Changing a nanobody against an NTP transferase domain-containing protein

The target was an NTP transferase domain-containing protein from Actinomycetota.

Target sequence: MTATEEIVGLVPAAGYATRLQPLASSKEVLEIRGRPVMSFLLDRMRLAGCSRIRITTRPEKTDVVEYARREGVEVVLAHPESVSDSLLAGLAGLPNDAVALVGFPDTIWEPDDGFVPLLAEIRAGADIVLGLFEVGEPERCDVVEVSPSGEVRRISVKPERAATNLTWGILAARVASLRGLAGWDEPGRYFDALAGTGTLRSLRLGGPYDDAGTPSALTRLASDRVYDETGRRDPA

Starting nanobody, numbered sequentially along the chain: QVQLQESGGGLVQAGGSLRLSCAASGSTLSGKLVGWYRQAPGKQREFVAISKDDLSSYAGSVKGRFTISRDNAKNTVYLQMNSLEPEDTAVYYCNVRRFFESYWGQGTQVTVSA

All structures and binding effects described here came from computation, and none was measured.

The first mutant was L33H/I50F/R98K. In the starting nanobody, which served as the baseline, Leu33 rested against target Asp43 and Leu47, Ile50 touched target Arg46 and Leu47, and Arg98 hydrogen-bonded to the backbone of target Glu229. Predicted binding was much weaker. The mutant could not be placed reliably, so its contacts were unknown, but two new rings may have crowded the target helix carrying Leu47.

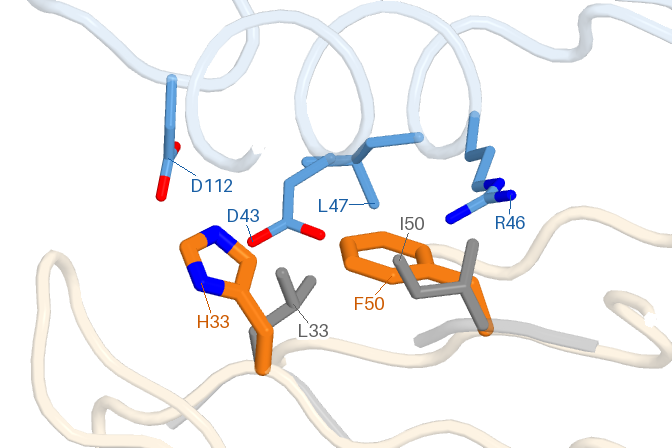
I50F and L33H near target Asp43, Arg46 and Leu47, with old side chains in gray, new ones in orange and target residues in blue. In every panel, a dashed line is a polar contact in that particular model; only those that persist from model to model count as bonds in the text.

K52D/F100D/E101D introduced three aspartates. Binder Lys52 had touched target Leu47 and formed a salt bridge with target Asp112. Binder Phe100 had nestled among target Ile32, Arg33, Phe40 and Ile108, while its neighbor Glu101 had no consistent partner. The set was predicted to diminish binding sharply, and no dependable structure emerged. Plausible costs included facing Asp112 with a like charge and pushing a carboxylate into a largely hydrophobic patch.

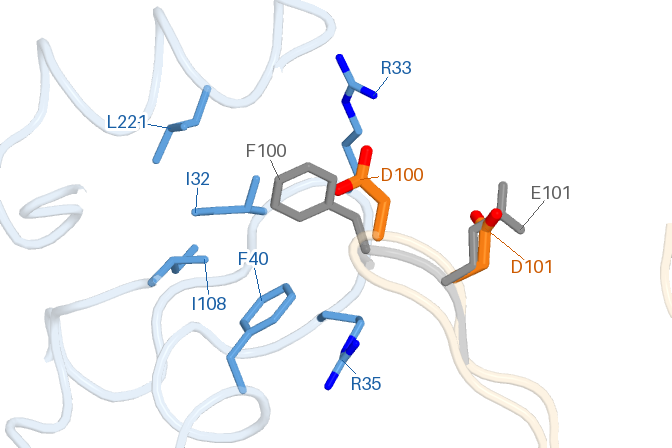
F100D and E101D with target Ile32, Arg33, Phe40 and Ile108.

I50T/K52R/E101I altered binder Glu101 along with Ile50 and Lys52, the CDR2 pair beside target Leu47. It was expected to reduce affinity greatly. The binding geometry was uncertain, though the smaller, more polar threonine may have covered the helix less well than isoleucine.

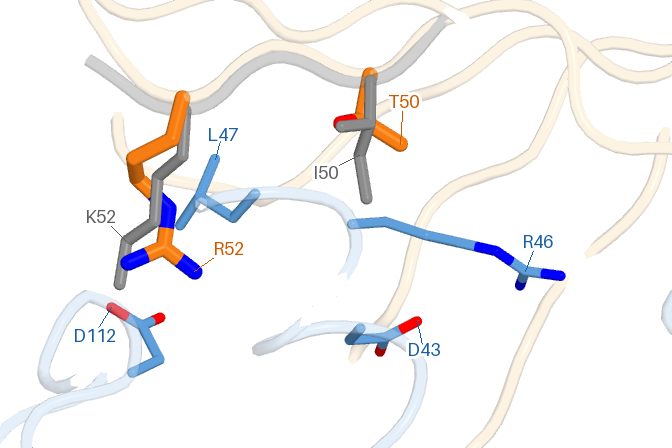
I50T and K52R with target Arg46, Leu47 and Asp112.

Next came L55D/F99Y/E101V. Binder Leu55 had leaned on target Leu47, Phe99 had touched target Gly231 and hydrogen-bonded through its backbone to target Arg35, and Glu101 had been unengaged. These changes were predicted to destabilize the complex severely. New contacts could not be assigned, but a charge beside the nonpolar Leu47 was one possible liability.

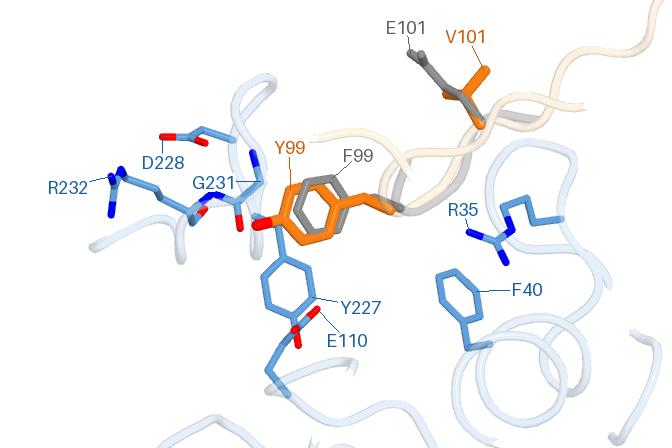
F99Y and E101V with target Arg35, Tyr227 and Gly231.

R97P/R98Y/F99L rewrote part of CDR3. Binder Arg97 had formed a salt bridge with target Asp43 while lying against the like-charged target Arg35, and binder Arg98 and Phe99 had reached target Glu229 and Gly231, respectively. Predicted binding was far weaker, with no trustworthy placement. Proline cannot supply that salt bridge and restricts the backbone, either of which could have mattered.

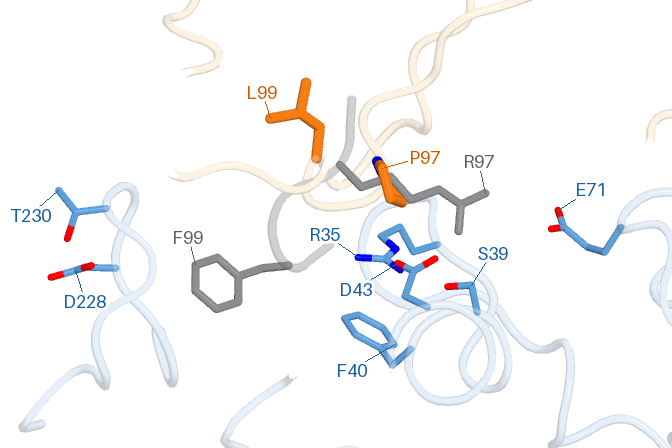
F99L and R97P with target Arg35, Phe40 and Asp43.

K52R/R97P/F99L replaced the binder's salt-bridge partners for target Asp112 and Asp43, plus the phenylalanine beside target Gly231. This combination was predicted to diminish binding greatly, and its contacts remained unresolved. It shared R97P/F99L with the previous mutant, which cast suspicion on that pair without separating their effects.

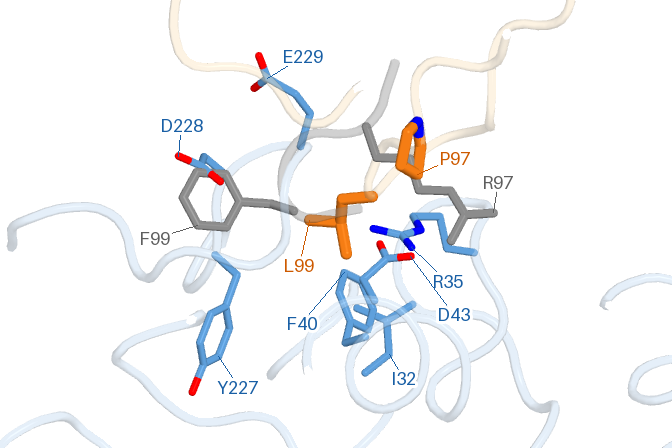
F99L and R97P with target Arg35, Asp43 and Tyr227.

In L33A/R97Q/F100L, the outgoing binder residues were Leu33 and Arg97, both next to target Asp43, and Phe100, in the patch around target Phe40. Affinity was expected to be much reduced. No clear arrangement was found, but shortening Leu33 while neutralizing Arg97 might have loosened the hold around Asp43.

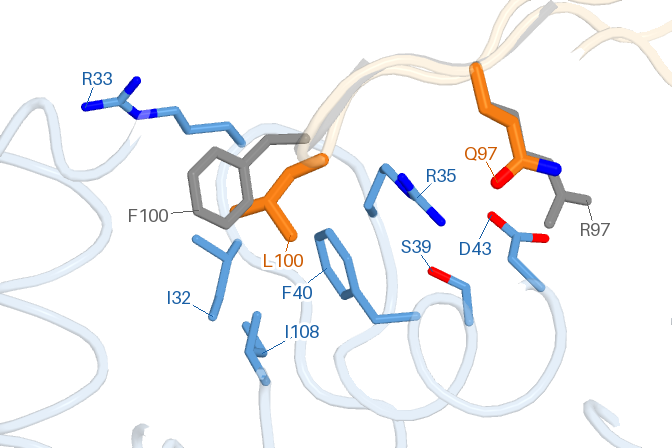
F100L and R97Q with target Arg35, Phe40, Asp43 and Ile108.

K52H changed only the binder lysine that touched target Leu47 and paired with target Asp112. Predicted binding was much weaker. Although the mutant's placement was unreliable, the loss could be traced to this one position. Histidine is shorter and mostly uncharged at neutral pH, so it probably could not sustain the salt bridge.

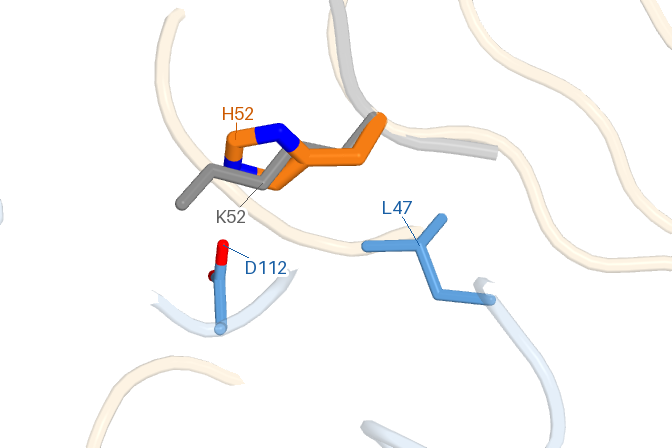
K52H with target Leu47 and Asp112.

L55P put proline in place of the CDR2 leucine resting on target Leu47. It was predicted to destabilize the complex, though less drastically than the earlier mutants. The structure was again uncertain; proline may have sacrificed hydrophobic contact or distorted the loop.

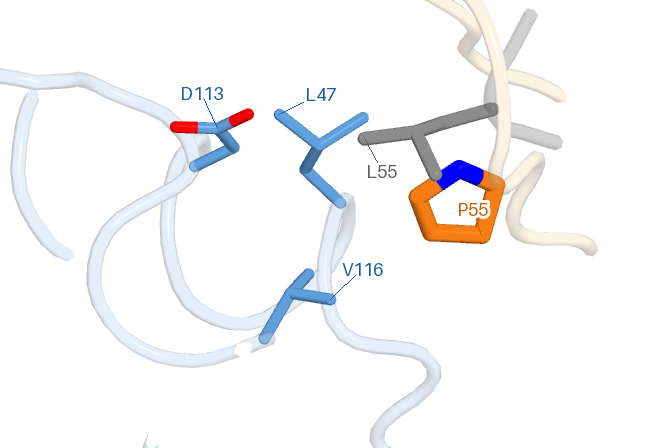
L55P with target Leu47, Asp113 and Val116.

I50P/K52N/E101D involved binder Ile50, against target Arg46 and Leu47, binder Lys52, paired with target Asp112, and the binder's unengaged Glu101. The trio was expected to reduce affinity steeply and gave no credible binding arrangement. Asparagine lacks lysine's charge, and proline could also have disturbed the strand leading into the CDR2 loop.

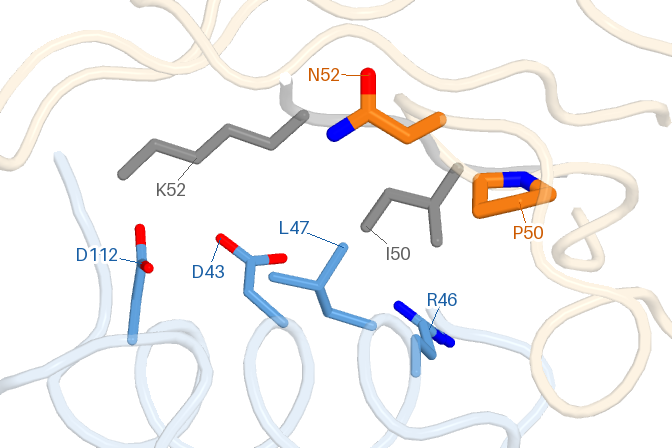
K52N and I50P with target Arg46, Leu47 and Asp112.

Y58E replaced a CDR2 tyrosine that only grazed target Cys50. The change was predicted to boost binding greatly, and this mutant replaced the starting nanobody as the baseline. Binder Glu58 made no persistent contact with the target, so direct contacts did not explain the gain.

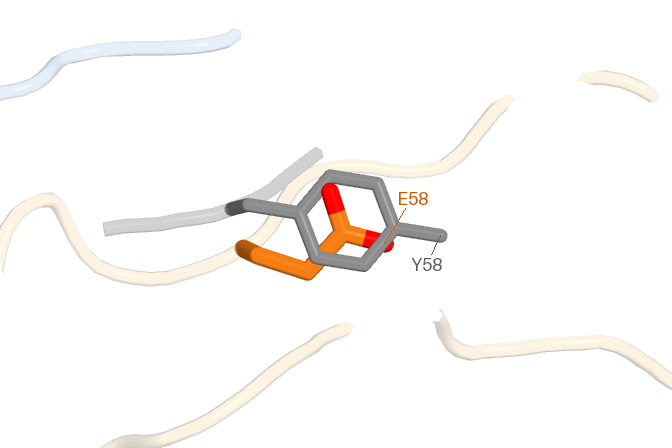
Y58E, with no target residue near enough to be drawn.

L55A/R97G/F100Y was built on that baseline, where binder Leu55 touched target Leu47, Arg97 paired with target Asp43, and Phe100 met target Ile32, Phe40, Ile108 and Tyr227. Predicted binding was far weaker. The nanobody shifted, with Tyr100 hydrogen-bonding to target Asp210 and, through its backbone, to target Arg33. Binder Tyr37 gained hydrogen bonds to target Arg35 and Asp43, and Ala55 still reached target Leu47. However, binder Gly97 had no lasting contact, and Phe99 lost its backbone bond to target Arg35. The new hydrogen bonds apparently could not offset the lost salt bridge and altered packing.

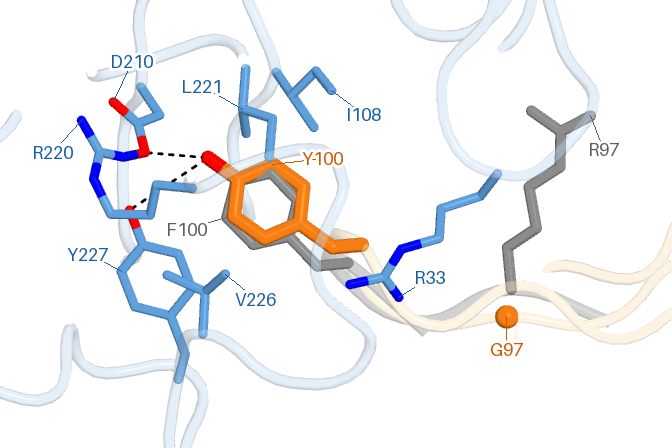
F100Y and R97G with target Arg33, Ile108, Asp210 and Tyr227.

S57N/R98K/F100L also started from the Y58E baseline. There, binder Ser57 hydrogen-bonded to the backbone of target Arg46, Arg98 had no regular partner, and Phe100 occupied the patch around target Phe40. The mutant was expected to enhance affinity and became the baseline. Binder Asn57 bonded to the backbones of target Arg46 and Cys50 and touched target Gly49. Leu100 lay against target Arg33, Phe40 and Ile108, while Lys98 stayed free. Elsewhere, binder Leu55 reached target Val116 and Arg97 met target Arg35, although Ile50 left target Leu47 and Phe99 lost its backbone bond. Asparagine's longer reach was a plausible contributor, but this mutant alone could not assign credit.

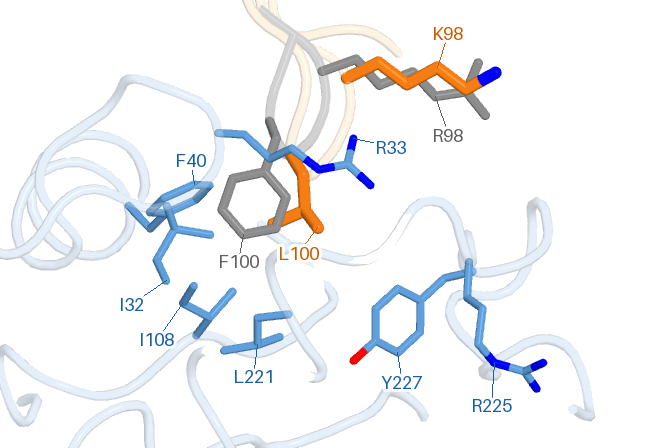
F100L and R98K with target Arg33, Phe40, Ile108 and Tyr227.

N57S reverted just the binder asparagine that spanned the backbones of target Arg46 and Cys50. The reversal was predicted to diminish binding, so Asn57 stayed. Serine kept only the bond to Arg46, supporting the idea that the longer amide helped by also engaging the target loop at Gly49 and Cys50.

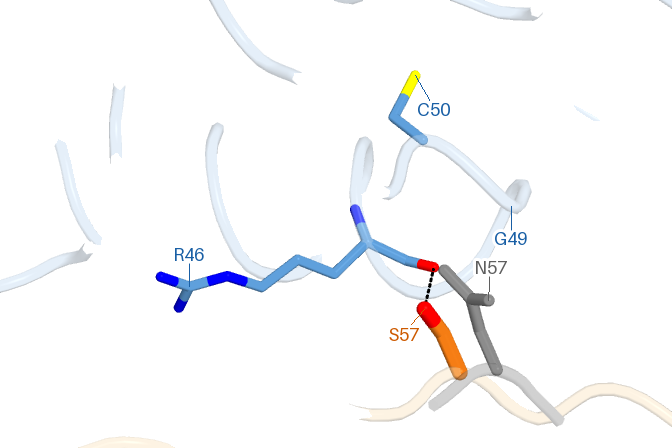
N57S with target Arg46, Gly49 and Cys50.

I50Q/L55W/F99W followed. In the baseline, binder Ile50 touched target Asp43 and Arg46, Leu55 touched target Leu47 and Val116, and Phe99 touched target Glu110 and Tyr227. The changes were predicted to destabilize the complex greatly, and no reliable contacts could be read. The tryptophans may have been too bulky, or glutamine too polar, for these sites.

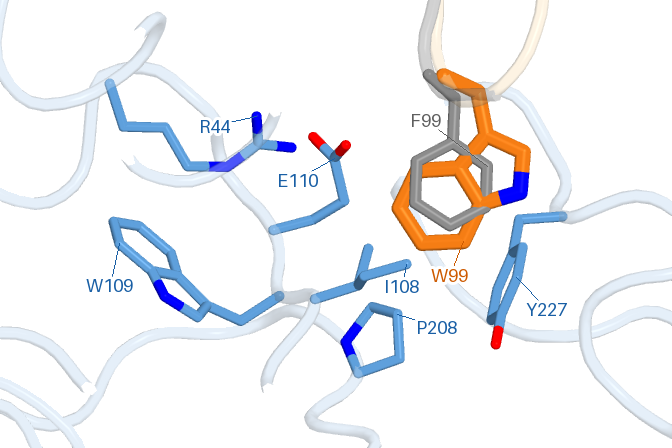
F99W with target Ile108, Glu110, Pro208 and Tyr227.

K52R/L55I/L100F made conservative swaps at binder Lys52, paired with target Asp112, Leu55, beside target Leu47 and Val116, and Leu100, beside target Phe40. Predicted binding was much weaker. Yet binder Arg52 formed salt bridges with target Asp112 and Asp113, Ile55 touched target Leu47 and Asp113, and Phe100 added target Ile32 and Tyr227. Binder Ile50 regained target Leu47, and Phe99 recovered its backbone bond to target Arg35. These contacts did not account for the loss, a reminder that a busier interface need not be a better one.

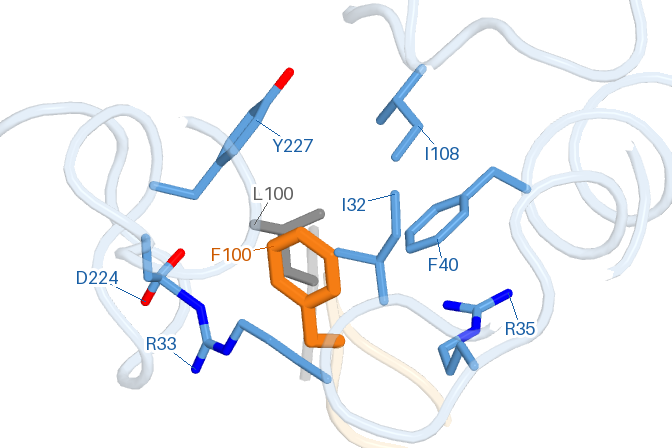
L100F with target Ile32, Arg33, Phe40, Ile108 and Tyr227.

D53G/E58Y/S102E changed binder Asp53 and Glu58, neither in sustained contact with the target, and Ser102, which just brushed target Arg35. It was predicted to stabilize the complex, and all three changes were kept. Binder Glu102 lay against Arg35 and formed a salt bridge with it, Asn57 settled against target Arg46, and Gly53 and Tyr58 remained unengaged. The new negative charge may have eased repulsion between target Arg35 and binder Arg97, though its effect was not isolated. The return of Tyr58 showed that glutamate there was dispensable in this setting.

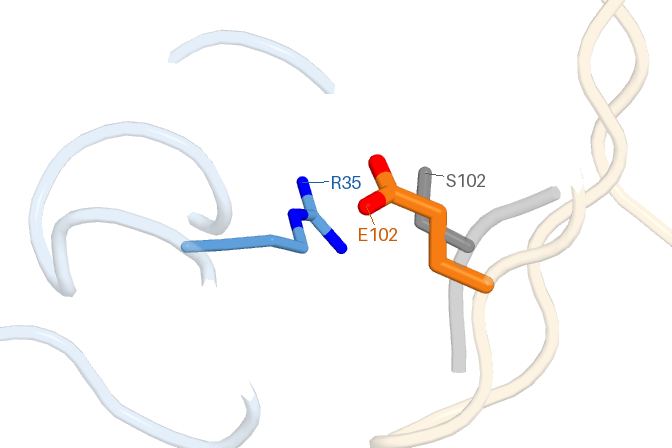
S102E with target Arg35.

This mutant was the best design overall, differing from the start by D53G/S57N/R98K/F100L/S102E. Its predicted binding was far stronger than the starting nanobody's, and its interface was modelled with confidence.

Final sequence: QVQLQESGGGLVQAGGSLRLSCAASGSTLSGKLVGWYRQAPGKQREFVAISKGDLSNYAGSVKGRFTISRDNAKNTVYLQMNSLEPEDTAVYYCNVRKFLEEYWGQGTQVTVSA

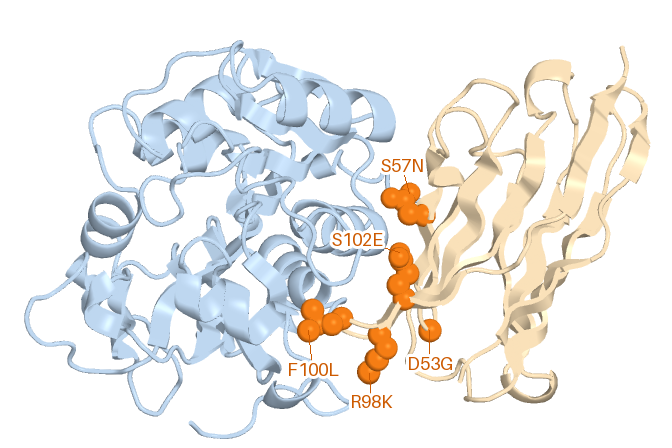
The final complex, with the target in pale blue, the binder in pale orange and side chains that differ from the start as orange spheres.

The predictions favor a binder that covers the target helix at Asp43, Arg46 and Leu47 with nonpolar side chains, here Leu33, Phe47, Ile50 and Leu55. Around these they favor complementary charges: binder Lys52 for target Asp112, Arg97 for target Asp43 and, tentatively, Glu102 for target Arg35. Asparagine at binder position 57 suits the target backbone at Arg46 and Cys50, while binder Phe99 and Leu100 together cover the hydrophobic surface around target Phe40, Ile108 and Tyr227. Single changes support Lys52, Leu55 and Asn57 most directly; the other preferences rest on combined changes or modelled contacts. The predictions disfavored every mutant that replaced Lys52 or Arg97, put proline in the interface, altered the aliphatic residues at 33, 50 or 55, or placed aspartate or tyrosine at position 100.